Engineer: The target is a universal stress family protein from Bacillota.

Target sequence: MKKIVLAFDGSTHAVNAVNEAKKLMQGFPGVSLTILEVLDIAKAKDQALDLSKNYEERKNVRIDEVKQQLAGLVDTFEVSILIGDPASEIIKHVKKNNYDLLIMGSRGLNILQEFVMGSVSHKVMKYVPIPVLIVK

Starting binder sequence: SDRKVYKALNKKVEKFMKQPVTLKLLEDLSKATTEAAKKVDDDELKYSALQHEALYDKVKKASEKGIPVSEKNKNLARLQQNVLKKLLDRELA

Backbone model:
Amino acid sequence: MKKIVLAFDGSTHAVNAVNEAKKLMQGFPGVSLTILEVLDIAKAKDQALDLSKNYEERKNVRIDEVKQQLAGLVDTFEVSILIGDPASEIIKHVKKNNYDLLIMGSRGLNILQEFVMGSVSHKVMKYVPIPVLIVK
Amino acid sequence: SDRKVYKALNKKVEKFMKQPVTLKLLEDLSKATTEAAKKVDDDELKYSALQHEALYDKVKKASEKGIPVSEKNKNLARLQQNVLKKLLDRELA
Repeated sequence: MKKIVLAFDGSTHAVNAVNEAKKLMQGFPGVSLTILEVLDIAKAKDQALDLSKNYEERKNVRIDEVKQQLAGLVDTFEVSILIGDPASEIIKHVKKNNYDLLIMGSRGLNILQEFVMGSVSHKVMKYVPIPVLIVK
Repeated sequence: SDRKVYKALNKKVEKFMKQPVTLKLLEDLSKATTEAAKKVDDDELKYSALQHEALYDKVKKASEKGIPVSEKNKNLARLQQNVLKKLLDRELA
């Protein structure tokens, strides 16, 4: 166990998944953690889309926000921000990178988000070539 | 192929950049960028297309209420056009 990736959406459930990932990592000294978030701007264009920032600027703003949100929770981690369809981008990223484990949290508090995340989780588990851990 | 798509969009963008920012310009620019984004696998162009569409939709809604294109939205339109032009210049270099 050397490389763990965690699918993150900024929700309380995602933060809980980071806490569980931290506990797991204590059993594997030297393991790396990548926090992966896919901004689904096609669904929420006024919430996730910034009309005044270019593609790289938008990603950098979100990287800084995630680092700030997770500061003090996890000491050493990388943040990778992708823009597109969550399931497709997660699958592509995992296939392109040599991870040992993908961790996915439960959905947020919104029933519709949980339903959509269920569809993403299902598709990801079907096509991702590594173990997937779902954290409640 | 991809170069042809970028060239065609670039010609339109250069023309649009010489025109005042109107609802019609925003509509035409959004359509052109969206059509180009469908023809190539370029996430930066797809992001640009969504930005142009969102700005057009915002201005269109205001226009339906009789509100003219604000200076803020004209400035956003120019910013987005400049960003798109830089992308196109890079792809056509």

Analyst: Every structure and effect on binding described here is computed, not measured.

Engineer: What comes of changing the binder's glutamate 53 to aspartate?

Analyst: It is predicted to bind worse, so the starting design stays the baseline. Glu53, in helix 3, only grazes target Lys45, yet with the shorter aspartate the binder cannot be placed reliably. So faint a contact hardly explains that.

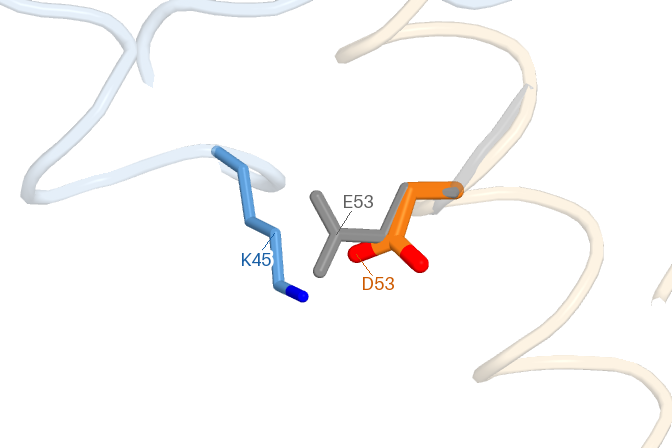
Glutamate 53 to aspartate near target Lys45, overlaid on the earlier pose, with the old side chain gray, the new orange and the target blue. Only one of the repeated predictions is pictured each time, with dashes for its possible hydrogen bonds; the text counts only contacts that most of the models share.

Engineer: And aspartate 43 to glutamine?

Analyst: The modelled interface improves, making this the baseline. In helix 3, Asp43 rests against target Tyr55. Gln43 keeps that contact, adds target Leu82, and hydrogen-bonds to the target's Glu89 and Ile83 backbone. Binder Lys46 also gains a salt bridge to Glu89. A longer, neutral amide probably suits this acidic neighbourhood.

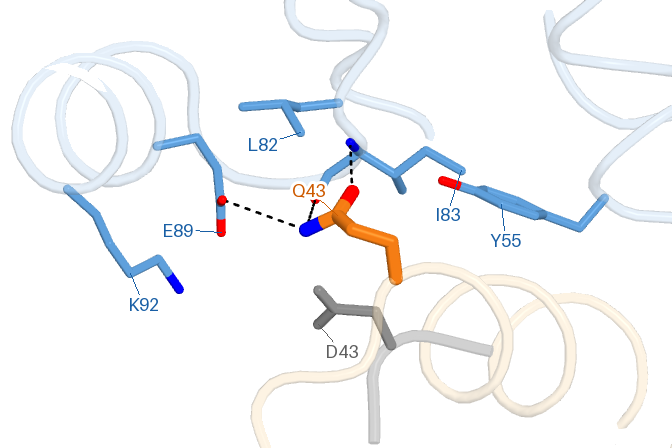
Aspartate 43 to glutamine, with target Tyr55, Leu82, Ile83 and Glu89.

Engineer: What about alanine 54 to isoleucine?

Analyst: Predicted binding is about the same, and the baseline stands. This helix 3 alanine only brushes target Leu49 and Leu51, whereas isoleucine nestles against both. However, binder Tyr47 and Leu50 lose target Ile41, perhaps cancelling the gain.

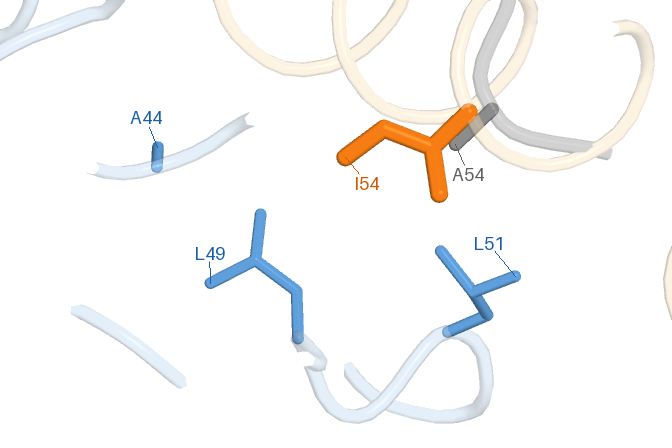
Alanine 54 to isoleucine, with target Ala44, Leu49 and Leu51.

Engineer: Suppose a step combines tyrosine 47 to isoleucine with glutamate 53 to tryptophan?

Analyst: That is expected to be a much weaker binder, so neither is kept. From helix 3, Tyr47 touches target Ile41, Leu49, Asn54, Tyr55, Arg58 and Ile83, while the baseline's Glu53 forms a salt bridge with target Lys45. The variant has no dependable placement, and either replacement could be responsible.

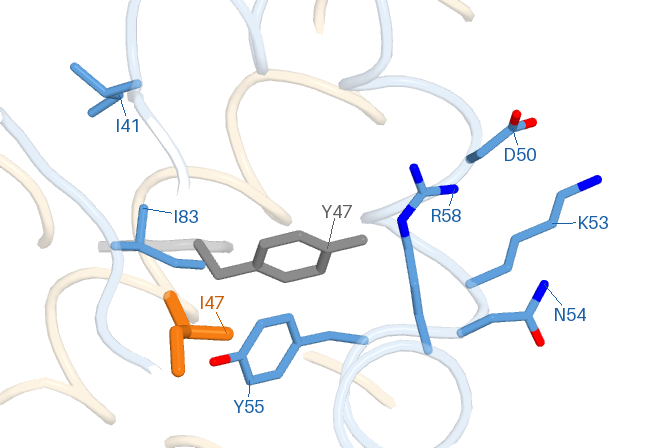
Tyrosine 47 to isoleucine, with target Ile41, Asn54, Tyr55, Arg58 and Ile83.

Engineer: And glutamine 43 to methionine with tyrosine 47 to glutamate?

Analyst: The pair is far less likely to bind, by the model, and is dropped. No convincing arrangement emerges. Methionine cannot reproduce Gln43's hydrogen bonds, and glutamate puts a charge where a ring was packed. Both plausibly hurt, but their effects are not separated.

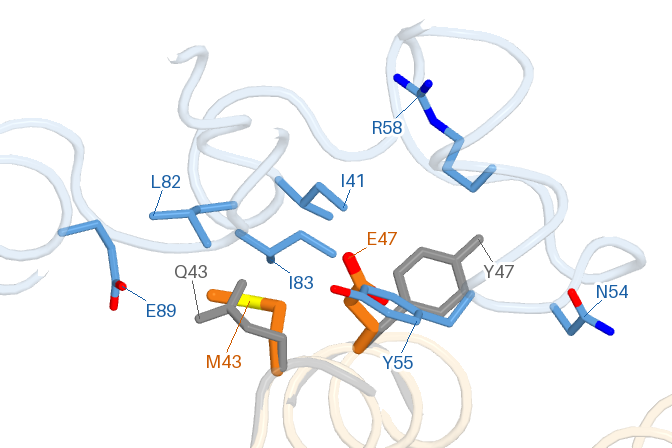
Glutamine 43 to methionine and tyrosine 47 to glutamate, overlaid on the earlier pose near target Tyr55, Arg58, Ile83 and Glu89.

Engineer: How does glutamate 44 to methionine fare?

Analyst: It is predicted to be very harmful, so Glu44 stays. This helix 3 residue lies against target Tyr55, and with methionine the binder's position becomes uncertain. That contact alone does not explain so large an effect.

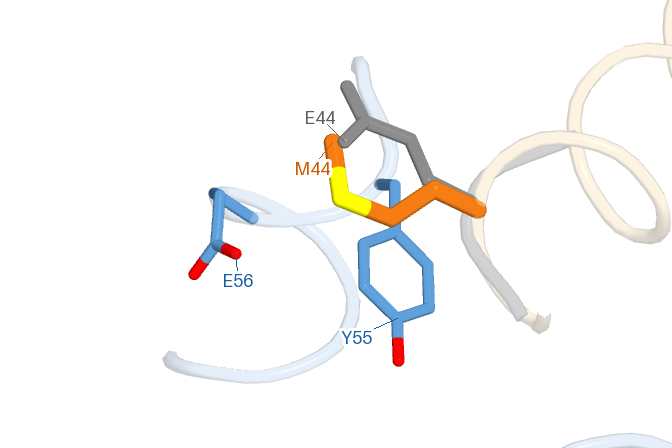
Glutamate 44 to methionine, overlaid on the earlier pose beside target Tyr55 and Glu56.

Engineer: What about aspartate 42 to asparagine with alanine 54 to isoleucine?

Analyst: Together they are predicted to be harmless, though neither is adopted. Binder position 42, in a loop, has no lasting target contact either way. Ile54 reaches target Lys45, Leu49 and Leu51, but the binder again loses target Ile41, suggesting another even trade.

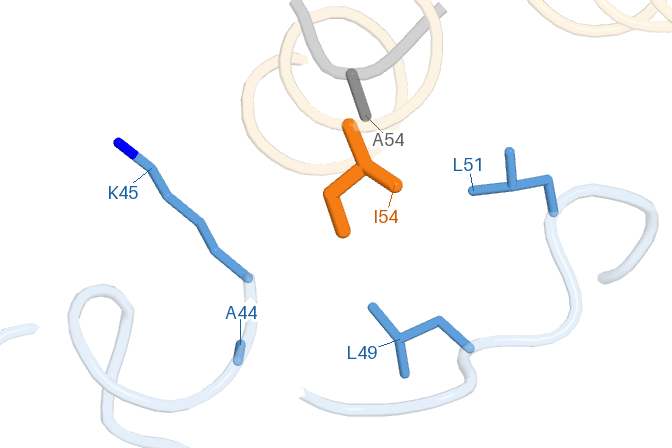
Alanine 54 to isoleucine, with target Lys45, Leu49 and Leu51.

Engineer: And aspartate 57 to asparagine?

Analyst: Expected binding hardly moves, so the baseline holds. Asp57, in helix 3, just skims target Lys45, and asparagine makes no stable contact. There seems little to lose here.

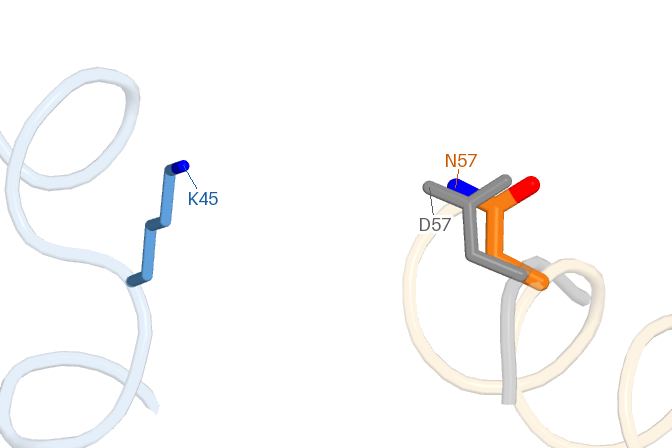
Aspartate 57 to asparagine, with target Lys45.

Engineer: What does glutamate 44 to tryptophan do?

Analyst: The modelled interface deteriorates sharply, and the replacement is discarded. Where Glu44 sat against target Tyr55, tryptophan leaves no trustworthy fit. Taken with methionine, this suggests the position dislikes large hydrophobic side chains.

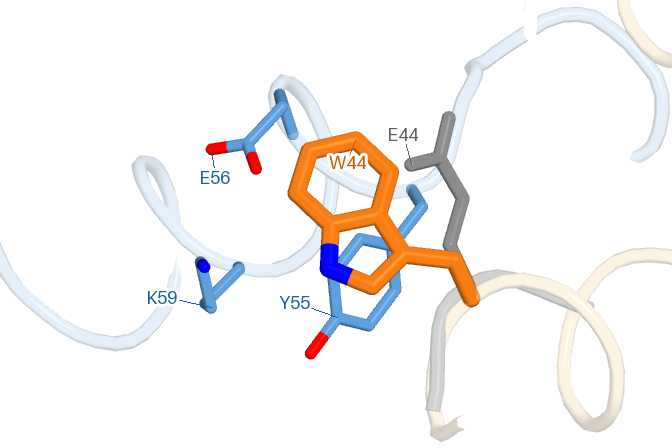
Glutamate 44 to tryptophan, overlaid on the earlier pose beside target Tyr55, Glu56 and Lys59.

Engineer: And aspartate 41 to alanine?

Analyst: It is predicted to bind far worse, so Asp41 remains. This loop residue forms salt bridges with target Lys92 and Lys96. Alanine can form neither, and the binder finds no clear position, probably because it loses a charged anchor.

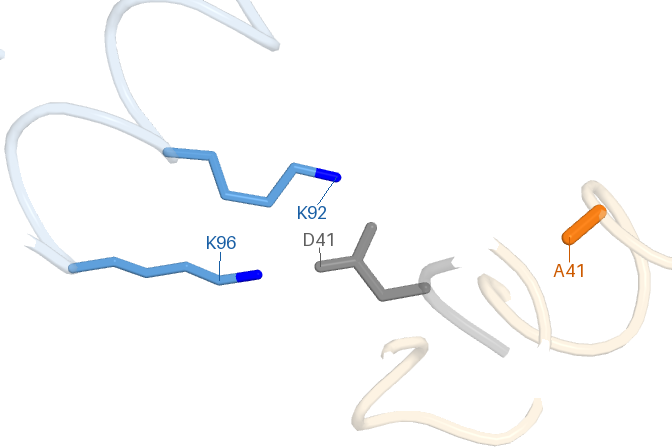
Aspartate 41 to alanine, overlaid on the earlier pose near target Lys92 and Lys96.

Engineer: What follows from alanine 8 to glutamate with leucine 79 to lysine?

Analyst: This is expected to be a much stronger binder, and both enter the baseline. Position 8, in helix 1, has no steady contact before or after. In helix 4, Leu79 leans on target Ser52, whereas Lys79 hydrogen-bonds to its backbone. Binder Tyr47 shifts onto target Leu39, and binder Leu50 onto target Ala44. The new bond may help, but neither replacement is tested alone.

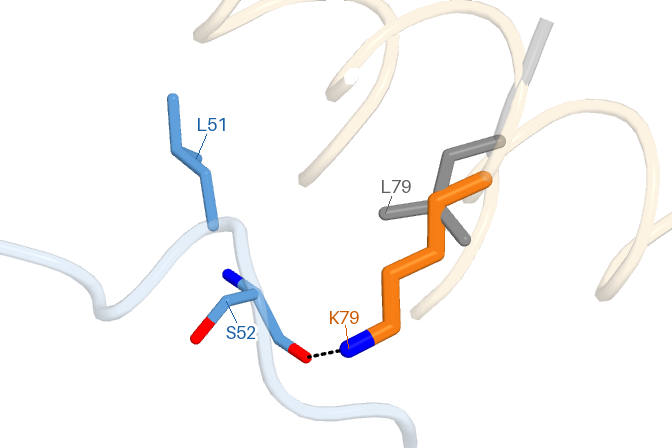
Leucine 79 to lysine, with target Leu51 and Ser52.

Engineer: How about tyrosine 47 to histidine?

Analyst: The modelled interface deteriorates greatly, so tyrosine stays. Histidine keeps target Asn54, Tyr55, Arg58 and Ile83, even hydrogen-bonding to Arg58, but loses Leu39. Binder Val83 also leaves target Asn54. The smaller, more polar ring probably fills the site less well.

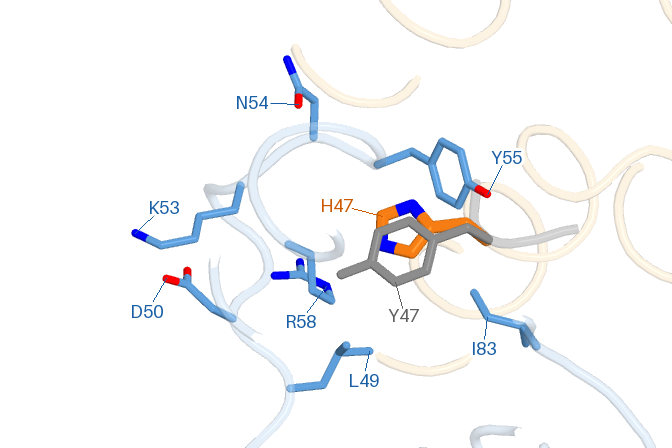
Tyrosine 47 to histidine, with target Asn54, Tyr55, Arg58 and Ile83.

Engineer: And glutamine 51 to histidine?

Analyst: It is about as likely to bind, by the model, and the baseline is unchanged. Gln51, in helix 3, hydrogen-bonds to the backbone of target Asp50 and Lys53. Histidine instead lies against target Leu49 and Leu51, so packing may compensate for the lost bonds.

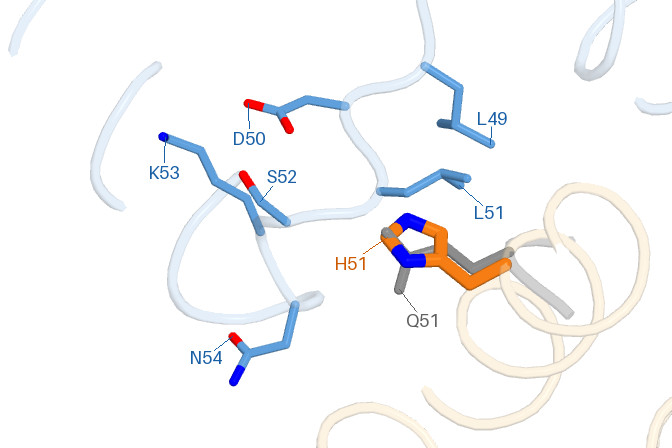
Glutamine 51 to histidine, with target Leu49, Asp50, Leu51 and Lys53.

Engineer: What happens with tyrosine 47 to methionine?

Analyst: It is predicted to bind much worse and is set aside. Tyr47 spans target Leu39, Asn54, Tyr55, Arg58 and Ile83, while methionine yields no reliable complex. A flexible chain apparently cannot stand in for the broad ring.

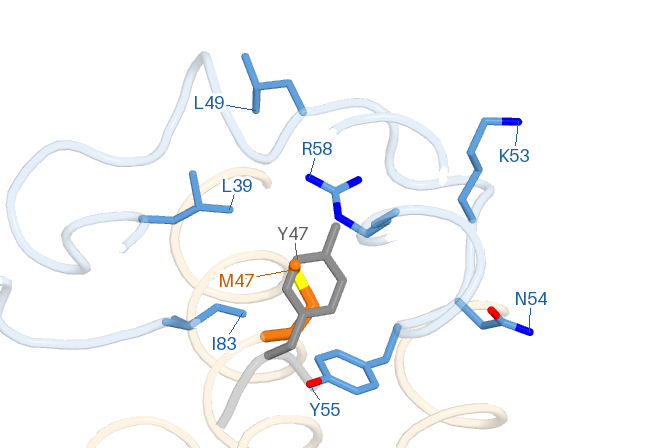
Tyrosine 47 to methionine, with target Leu39, Asn54, Tyr55, Arg58 and Ile83.

Engineer: And glutamine 51 to glutamate with valine 83 to histidine?

Analyst: This step is predicted to be very harmful, and neither is retained. Glutamate cannot donate Gln51's hydrogen bonds to the target backbone and makes only glancing contacts. In helix 4, His83 loses valine's contact with target Asn54. Either loss could matter.

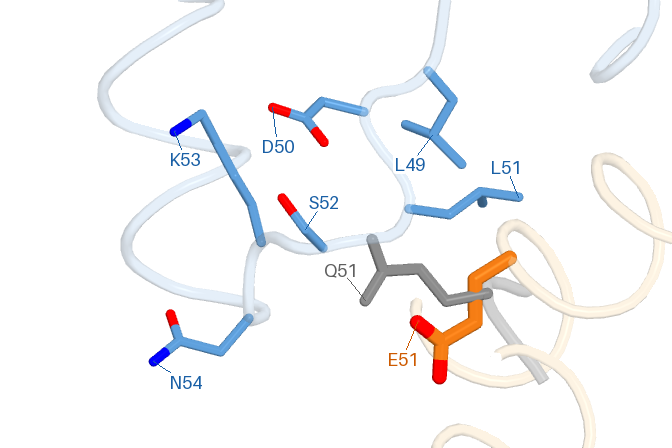
Glutamine 51 to glutamate, with target Leu49, Asp50, Leu51 and Lys53.

Engineer: What about glutamine 43 to aspartate with glutamine 80 to methionine?

Analyst: The result is expected to be a weaker binder, so the baseline holds. Asp43 gives up glutamine's hydrogen bonds and brings negative charge near target Glu89. Met80, in helix 4, settles against target Leu51, which Gln80 scarcely reached. The earlier step at 43 points to aspartate as the cause, though methionine's share is unknown.

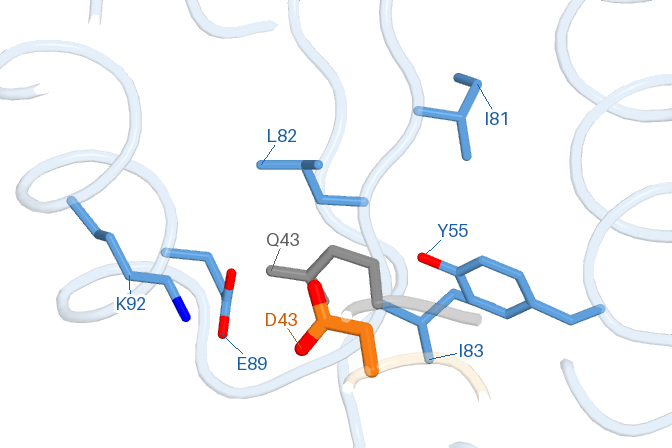
Glutamine 43 to aspartate, with target Tyr55, Leu82, Ile83 and Glu89.

Engineer: And glutamine 43 to tryptophan?

Analyst: By the model, it is far less likely to bind, so Gln43 stays. Tryptophan covers target Ile83 and Gly84 but loses glutamine's hydrogen bonds, and binder Lys46 loses its salt bridge to target Glu89. The bulk seems to disrupt this polar network.

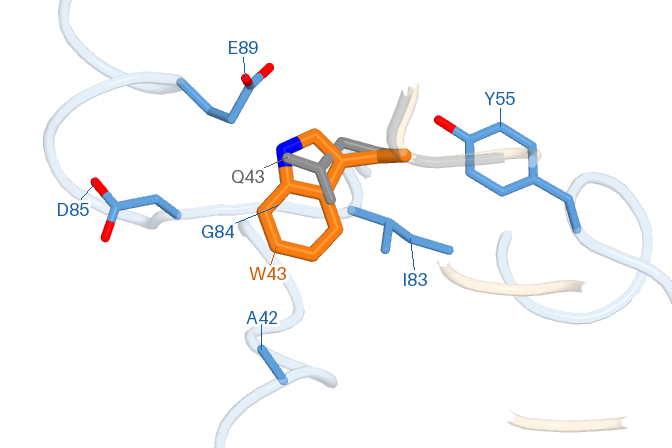
Glutamine 43 to tryptophan, with the old binder overlaid on the new pose near target Ile83, Gly84 and Glu89.

Engineer: How does valine 83 to aspartate fare?

Analyst: It is predicted to be helpful and joins the baseline. Asp83 keeps valine's contact with target Asn54 and adds a hydrogen bond to it, while binder Lys79 gains a salt bridge to target Glu57. These gains presumably outweigh repulsion between Asp83 and that same glutamate.

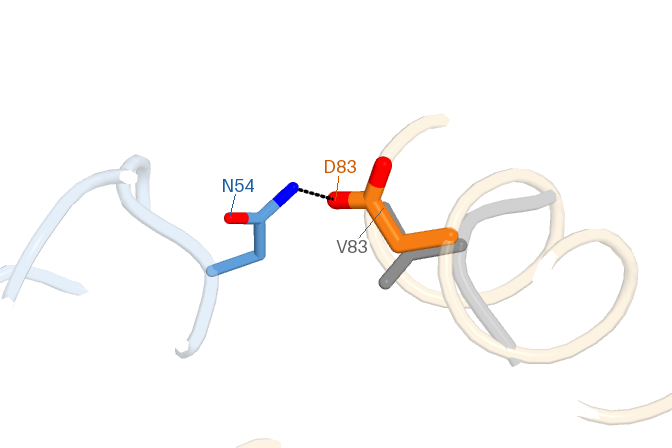
Valine 83 to aspartate, with target Asn54.

Engineer: And lysine 58 to glutamine?

Analyst: Predicted binding is essentially unchanged, so lysine stays. Either side chain at this helix 3 position only grazes target Leu51, which may be why the choice matters little.

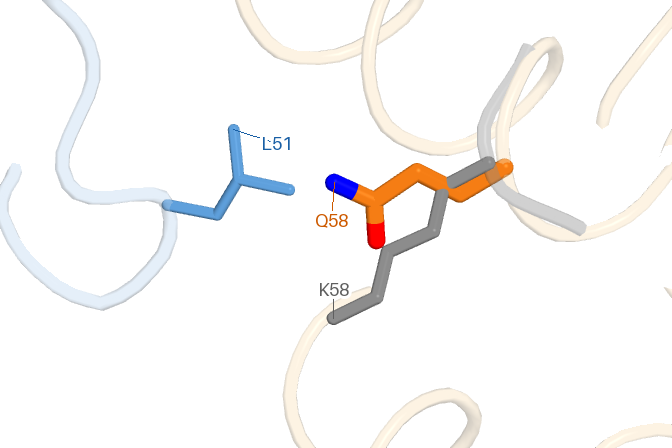
Lysine 58 to glutamine, with target Leu51.

Engineer: Which design comes out best overall?

Analyst: The one carrying alanine 8 to glutamate, aspartate 43 to glutamine, leucine 79 to lysine and valine 83 to aspartate. It is predicted to bind far better than the start, with a confidently modelled interface.

Final sequence: SDRKVYKELNKKVEKFMKQPVTLKLLEDLSKATTEAAKKVDDQELKYSALQHEALYDKVKKASEKGIPVSEKNKNLARKQQNDLKKLLDRELA

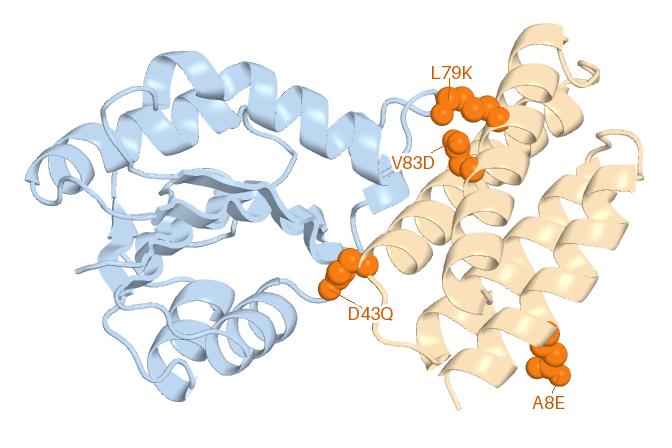
The whole final complex, with the target pale blue, the binder pale orange and side chains differing from the start as orange spheres.

Engineer: So what does this target want from a binder?

Analyst: In helix 3, the predictions favor tyrosine at 47, spread across target Leu39, Asn54, Tyr55, Arg58 and Ile83, and glutamine at 43, bonding to the target's Glu89 and Ile83 backbone. They also favor keeping binder Glu44 against target Tyr55, binder Glu53 beside target Lys45, and the loop's Asp41 paired with target Lys92 and Lys96.

In helix 4, they favor polar partners: aspartate at 83 for target Asn54, and probably lysine at 79 for target Ser52 and Glu57, although it arrives together with binder Glu8. Binder position 51 accepts glutamine or histidine, and the replacements at 42, 54, 57 and 58 make little predicted difference.

The predictions argue against histidine or methionine at 47, aspartate or tryptophan at 43, large hydrophobic residues at 44, shortening Glu53, and stripping the carboxylate from Asp41.